User: A tryptophan on a helix, with greasy and charged side chains around it, marks this site on an EthD family reductase from the Terrabacteria group. What does a minibinder need there?

Target: MVKSIVVLKRRDGMSHQEFIEHWRHNHAPLVLGLPGVKRYVQNCPVEIPGKEPPYDGVAEVWFDSLEALRTAVTSPQWEVVLGDEKNFMGPTTKESVAVTVEEWEVPVQAVS

Starting binder: SEAERQAEAYIRLVNRHPRTAGYFDVFVDGVTKGFLRFLERLIEEGAVKNPEIKERLLADVRRRLA

Folding the sequences together gives this model.
């Protein structure tokens, strides 16, 4: 199983609340329309007094394999997803990176 | 060939949606060096319209050919 992780920054002229509303309500259904999505999680920054978060959100999307992910990013639905990103995300930059990872879970109470 | 059509489709998608370039390694997983050389030629010939994306993809292809 593989996961795509994307760090999101809101576009200029948009409040954080407007970004969250669009992301949760308008964008999320489009992502779920991608072929092969097994899980989708939207992570919102928690408020920490005196600290401004460096991003507006982090998306995680799971697929069974690299092949499944490739199918999703070459599908017609991929164009729909990326087309909508222009409505609430900032421009593509070097920091606009999706990382593809394999999870190695370390149990909290692992016994060696 | 089918591989050539897939490479051209990927490039068209990158031109419409540049963030697709961030999935290059997923797209080329398991391809032959012959495929990578074909892709390199297409990019060098100007198939990728955005100059920054062109430079990124060329660097990525050449790294895998090295």
């Amino acid at each position: 199983m593989v996961k795509s992780i994307v760090v999101l920054k809101r576009r200029d002229g948009m409040s954080h609340q407007e970004f969250i509303e669009h992301w949760r309500h308008n964008h999320a259904p489009l992502v779920l329309g991608l072929p092969g999505v097994k899980r989708y999680v939207q992570n919102c920054p928690v408020e920490i007094p005196g600290k401004e978060p460096p991003y507006d959100g982090v998306a995680e999307v799971w697929f069974d394999s690299l092949e499944a992910l490739r199918t999703a990013v070459t599908s017609p639905q991929w164009e729909v997803v990326l087309g909508d990103e222009k409505n609430f995300m900032g421009p593509t930059t070097k920091e606009s990176v999706a990382v593809t990872v394999e999870e190695w879970e370390v149990p909290v109470q692992a016994v060696s | 060939s089918e591989a050539e059509r897939q490479a051209e489709a990927y490039i068209r998608l990158v031109n419409r949606h540049p963030r697709t370039a961030g999935y290059f390694d997923v797209f080329v997983d398991g391809v032959t060096k012959g495929f990578l050389r074909f892709l390199e030629r297409l990019i060098e010939e100007g198939a990728v319209k955005n100059p920054e994306i062109k430079e990124r993809l060329l660097a990525d292809v050449r790294r895998r050919l090295a």

Model: Every structure and outcome here is computed, and none has been tested by experiment. Each step alters the template, meaning the best design so far. Swapped residues are always the binder's, and the partners they touch are the target's.

User: Leu13 rests on the target's Trp78 and Glu79, and Arg19 forms a salt bridge with Glu85. Tyr23 hydrogen-bonds to Ser4 and lies against Val73, Trp78 and Ala98. Would Leu13Met + Arg19Phe + Tyr23Glu bind any differently?

Model: Yes, far more weakly in the prediction, with no reliable placement on the target. Burying glutamate's charge in a largely nonpolar spot may be costly, as may losing the salt bridge.

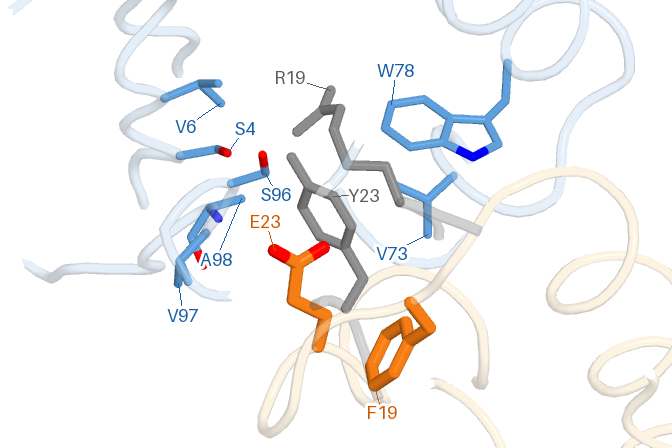
Arg19Phe + Tyr23Glu overlaid on the template's pose, old side chains gray and new ones orange, with target residues including Ser4 and Trp78 in blue. Throughout, dashed lines are the polar contacts of just the one model drawn; the text follows the consensus of the predictions, so the two can differ.

User: Phe27 has a backbone hydrogen bond with Arg70. In what direction, if any, would Arg19Tyr + Tyr23Phe + Phe27Met move binding?

Model: Predicted binding moves sharply downward, and the pose becomes uncertain. Phenylalanine lacks the hydroxyl for Ser4 and tyrosine lacks the charge for Glu85, so two polar links probably disappear.

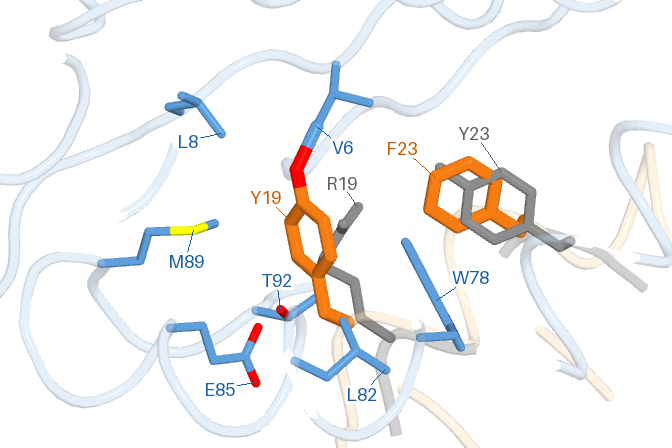
Arg19Tyr + Tyr23Phe near the target's Trp78, Leu82 and Glu85.

User: His17, in the loop between the binder's first two helices, touches Glu79 and Leu82. Is binding worse or better with His17Phe + Arg19His + Phe27Glu?

Model: Much worse, as modelled, with no trustworthy pose. Mostly neutral histidine is probably a poor substitute for arginine beside Glu85, though any of the swaps could contribute.

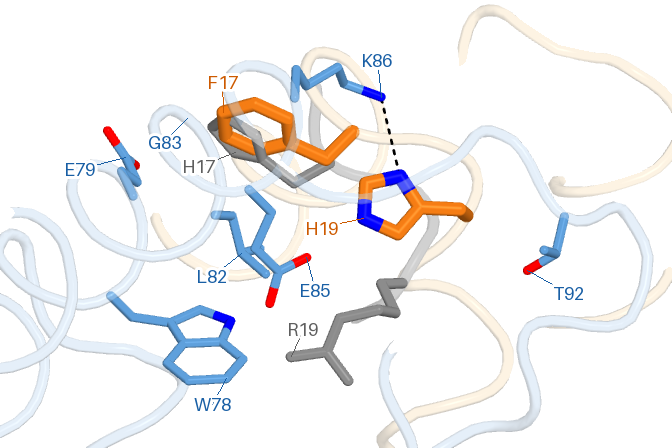
His17Phe + Arg19His with the target's Glu79, Leu82 and Glu85.

User: Val26, in the second helix, sits against Leu69, Arg70 and Thr100. Is this a worse binder after Leu13Asn + Tyr23Leu + Val26Pro?

Model: Yes, it is expected to bind far worse, and its position is unresolved. Proline may distort the helix, while the other swaps give up nonpolar surface beside Trp78.

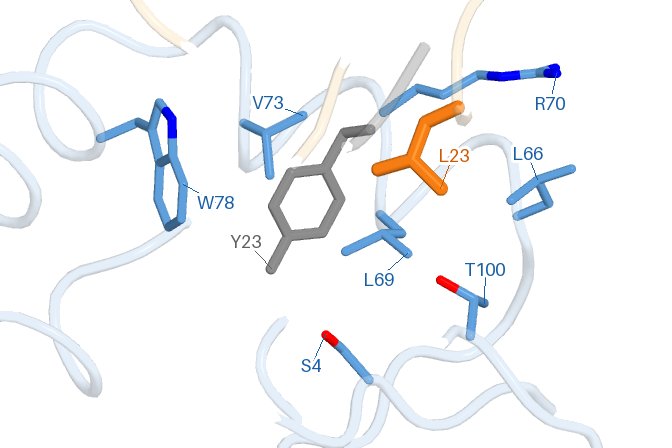
Tyr23Leu among the target's Ser4, Leu69, Val73 and Trp78.

User: Gly22 only grazes Ala98. Would Leu13Tyr + Gly22Asn bind differently from the template?

Model: Yes, more weakly by prediction. Both side chains grow, but without a dependable pose the contacts offer no explanation.

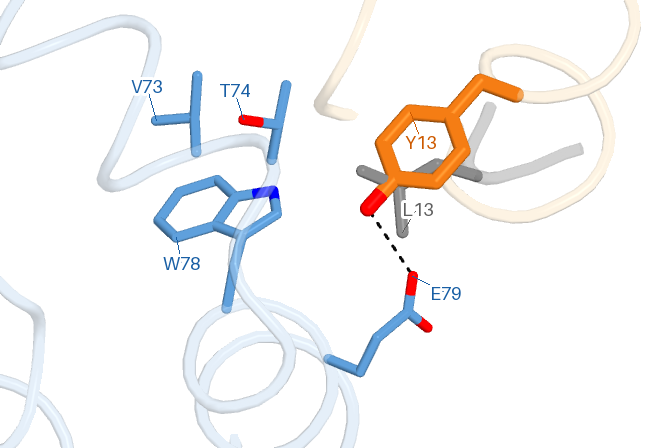
Leu13Tyr beside the target's Thr74, Trp78 and Glu79.

User: Arg16 forms a salt bridge with Glu79, and Asp29 forms one with Arg70. Which way, if any, would Arg16Asn + Tyr23Phe + Asp29Lys move binding?

Model: Downward in the prediction, with no clear docking position. Losing both charge pairs and the hydroxyl plausibly hurts, and lysine may repel Arg70.

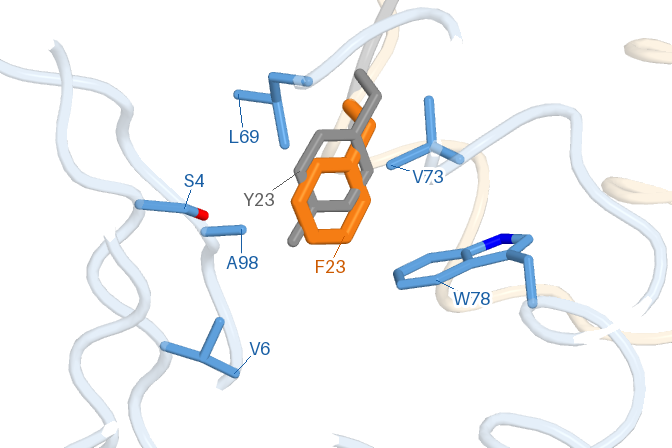
Tyr23Phe with the target's Ser4, Val73 and Trp78.

User: Returning to residues that touch Trp78 and Arg70, is binding worse or better with Leu13Arg + Tyr23Gln + Phe27Leu?

Model: Computed binding is far worse, and no convincing pose emerges. Flexible polar side chains probably cover Trp78 less well than leucine and tyrosine do. The starting design remains the template.

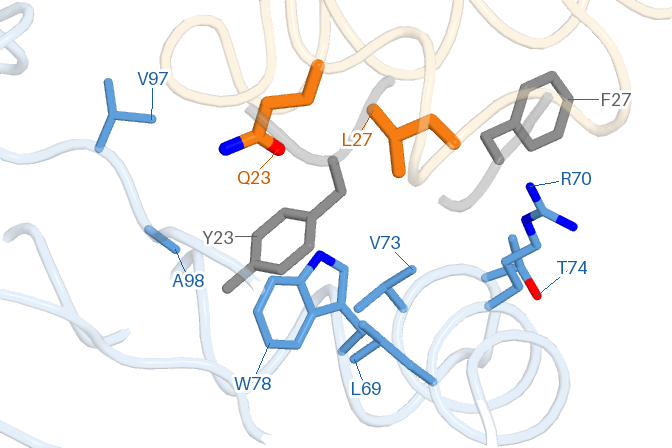
Tyr23Gln + Phe27Leu near the target's Arg70, Val73 and Trp78.

User: Glu2 and Val31 have no steady partners, and Gly22 hardly reaches Ala98. Is the binder worse after Glu2Arg + Gly22Asn + Val31Arg?

Model: No, it is predicted to bind far better, and all three swaps enter the template. Asn22 now rests against Ala98, which may help, although it also appears in a losing pair. Arg2 finds no steady partner and Arg31 lies near the like-charged Arg70, so the contacts do not fully explain the gain.

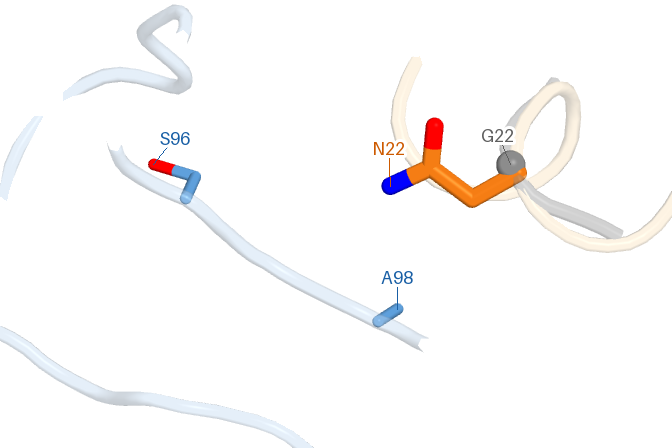
Gly22Asn beside the target's Ser96 and Ala98.

User: Here Leu13 touches Glu79, Tyr23 still bonds to Ser4, and Arg31 neighbors Arg70. Would Leu13Phe + Tyr23Asp + Arg31Ala change binding?

Model: Yes, modelled binding is much weaker, with no settled pose. Short, charged aspartate seems ill suited to replace a ring lying against Val73 and Trp78.

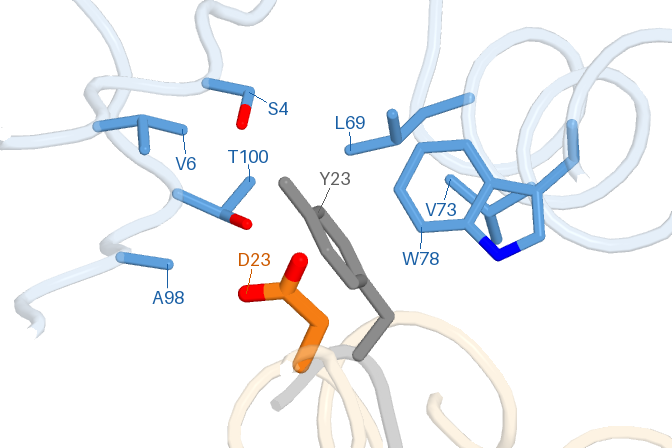
Tyr23Asp overlaid on the template's pose, with the target's Ser4, Val73 and Trp78.

User: Tyr10 brushes Thr74, and Val26 touches Leu69 and Arg70. Where would Tyr10Ala + Leu13Met + Val26Thr take binding?

Model: Downward, as computed. Met13 reaches Thr74, Trp78 and Glu79, Thr26 touches Leu66 and Leu69, and the binder's Phe27 trades its backbone hydrogen bond with Arg70 for packing. The new contacts may not repay placing threonine's hydroxyl among leucines, or removing a ring that could support the binder's fold.

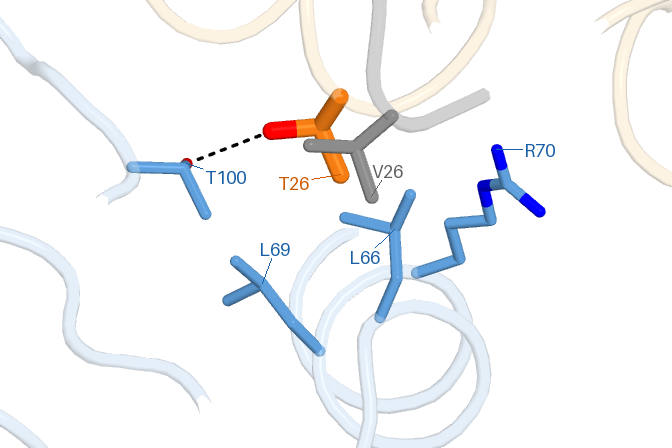
Val26Thr among the target's Leu66, Leu69, Arg70 and Thr100.

User: With Leu13 still on Glu79 and Tyr23 on Ser4, is binding worse or better with Leu13Tyr + Tyr23Phe?

Model: Far worse, by prediction. Tyr13 gains a hydrogen bond to the backbone of Ser75. Phe23 stays against Val73 and Trp78 but loses the Ser4 bond, and the binder's Val26 slips off Arg70. That suggests the hydroxyl at 23 matters, although it is not changed alone.

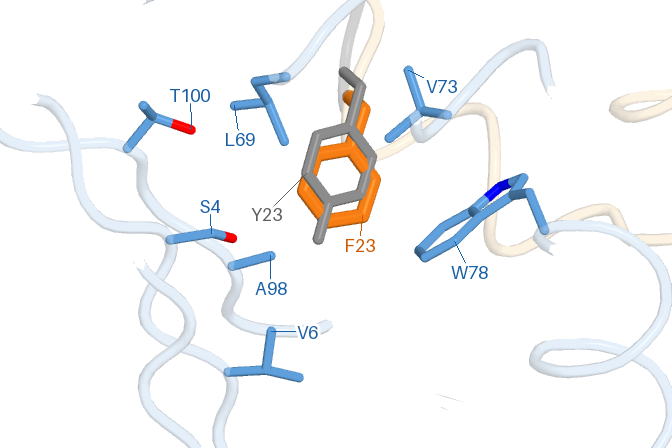
Tyr23Phe amid the target's Ser4, Val73, Trp78 and Ala98.

User: Arg16 pairs with Glu79, while His17 touches Glu79 and Leu82. Does Leu13Tyr + Arg16Leu + His17Asn make a worse binder?

Model: No, predicted binding improves, and this becomes the template. Tyr13 spreads across Thr74, Ser75, Trp78, Glu79 and Leu82, bonding to the backbone of Ser75. Leu16 covers Glu79 and Leu82, Asn17 hydrogen-bonds to Glu85 and Thr92, and the binder's Arg12 takes over the Glu79 salt bridge. Since Tyr13 also appears in losing designs, its value may depend on these neighbors and on keeping Tyr23.

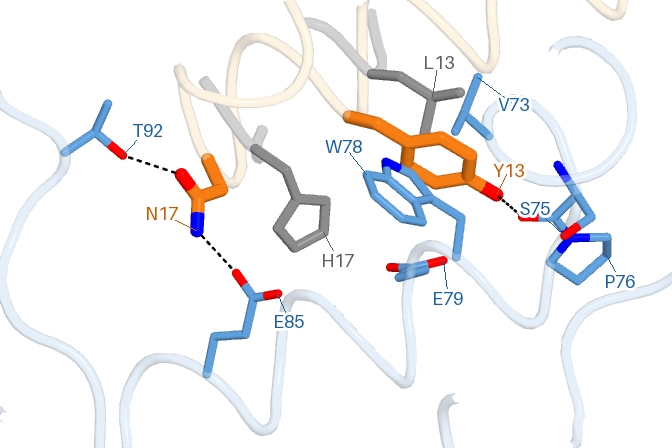
Leu13Tyr + His17Asn with the target's Ser75, Trp78, Glu85 and Thr92.

User: Arg19 now touches Trp78 and Thr92 as well as Glu85, Tyr23 keeps its Ser4 bond, and Asp29 has a backbone hydrogen bond with Arg70. Would Arg19Glu + Tyr23Thr + Asp29Glu bind any differently?

Model: Yes, far more weakly as modelled, without a credible pose. Glu19 would probably repel the target's Glu85, and threonine is likely too short to fill tyrosine's place.

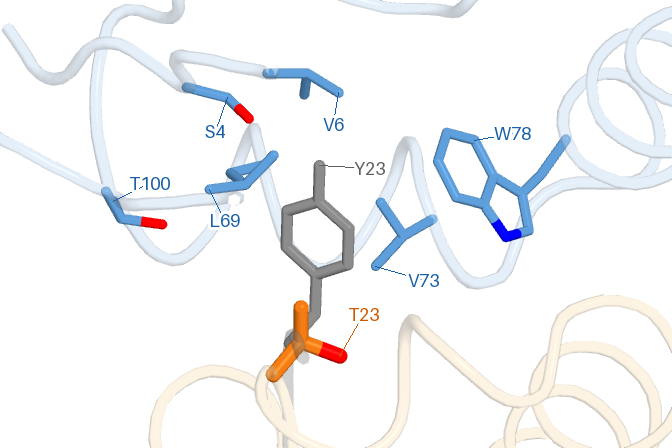
Tyr23Thr overlaid on the template's pose, with the target's Ser4, Leu69 and Trp78.

User: Tyr13 and Arg19 both contact Trp78, and Arg31 leans on Arg70. In what direction would Tyr13Arg + Arg19Leu + Arg31Asp move binding?

Model: Steeply downward in the prediction, leaving the placement uncertain. Any attraction between Asp31 and the target's Arg70 apparently cannot offset losing the ring at 13 and the salt bridge at 19.

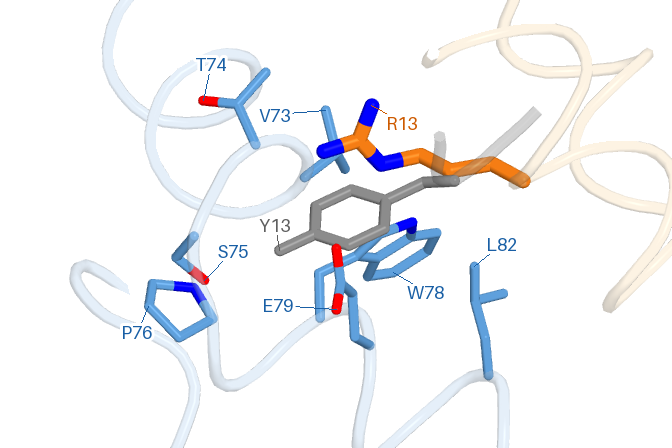
Tyr13Arg near the target's Ser75, Trp78 and Glu79.

User: Tyr10 and Phe27 both touch Thr74, and Phe27 also contacts Arg70. Is binding worse or better with Tyr10Phe + Phe27Leu?

Model: Better, as computed, so both swaps join the template. Phe10 stays on Thr74 and the binder's Ala9 now meets it too, while Leu27 only skims Arg70 and Thr74. A smaller side chain may let the first helix settle closer, but neither swap can be credited alone.

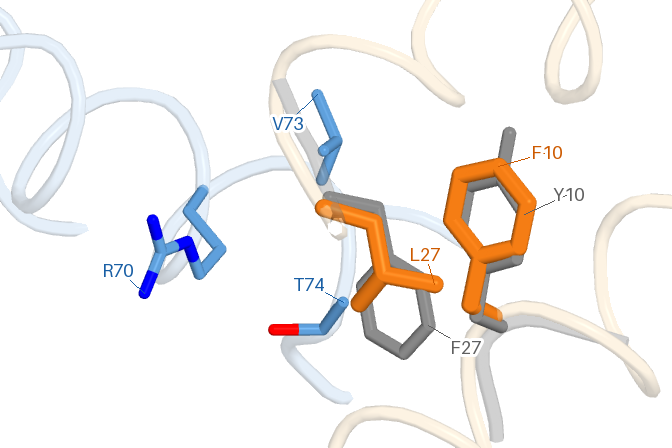
Tyr10Phe + Phe27Leu around the target's Arg70, Val73 and Thr74.

User: Tyr13 reaches from Thr74 to Leu82, and Val26 lies against Leu69 and Arg70. Is the binder worse after Tyr13Asn + Val26Met?

Model: Yes, it is expected to bind much worse, and no pose is dependable. Asparagine probably cannot cover the ring's broad footprint, and methionine may crowd valine's niche.

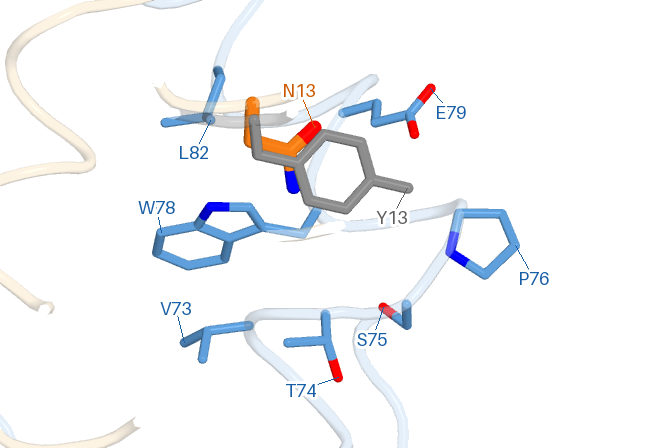
Tyr13Asn beside the target's Ser75, Trp78 and Leu82.

User: Thr20 hydrogen-bonds to Trp78, which both tyrosines also touch. Would Tyr13Trp + Thr20Ser + Tyr23Arg leave binding any different?

Model: Yes, predicted binding is far weaker, with the pose unresolved. Serine retains a hydroxyl, so the likelier causes are a buried charge at 23 and a bulkier ring without tyrosine's hydroxyl at 13.

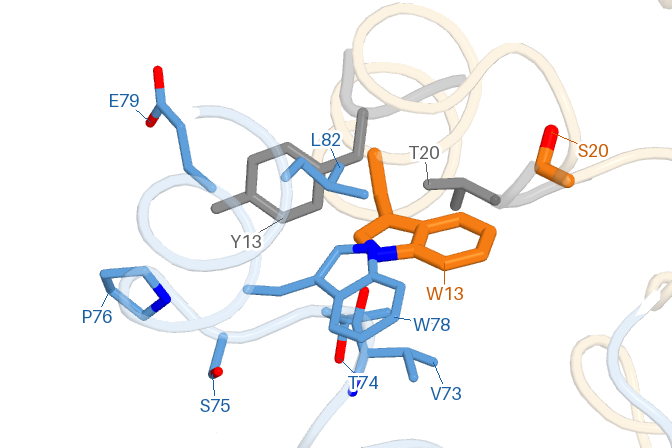
Tyr13Trp + Thr20Ser overlaid on the template's pose, with the target's Ser75, Trp78 and Glu79.

User: Which design comes out best overall?

Model: The one carrying Glu2Arg + Tyr10Phe + Leu13Tyr + Arg16Leu + His17Asn + Gly22Asn + Phe27Leu + Val31Arg. It is predicted to bind far better than the start, with a confidently modelled interface.

Final binder: SRAERQAEAFIRYVNLNPRTANYFDVLVDGRTKGFLRFLERLIEEGAVKNPEIKERLLADVRRRLA

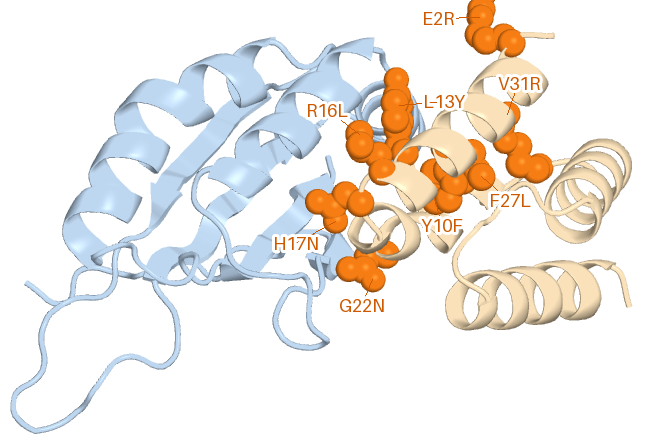
The whole final complex, target pale blue and binder pale orange, with side chains that differ from the start as orange spheres.

User: So what does this target want from a binder?

Model: The predictions favor two tyrosines against the target's Trp78, each combining ring packing with a hydrogen bond: Tyr23 to Ser4, and Tyr13 to the backbone of Ser75. Tyr13 fares well alongside a nonpolar Leu16 over Leu82 and a small polar Asn17 reaching Glu85 and Thr92. The favored binder also keeps a positive Arg19 for Glu85, Thr20's hydrogen bond to Trp78 and a compact Val26 by Leu69. Nonpolar Phe10 and Leu27 sit near Thr74, while Arg2, Asn22 and Arg31 are supported only as a set.

The predictions disfavor every design that replaces Tyr23, Arg19 or Val26, or removes Tyr13 once it is in place. Those swaps always come with others, so individual blame is an inference. The pattern argues against burying a charge or dropping the hydroxyl at 23, removing the positive charge at 19, and putting a polar, longer or helix-breaking residue at 26.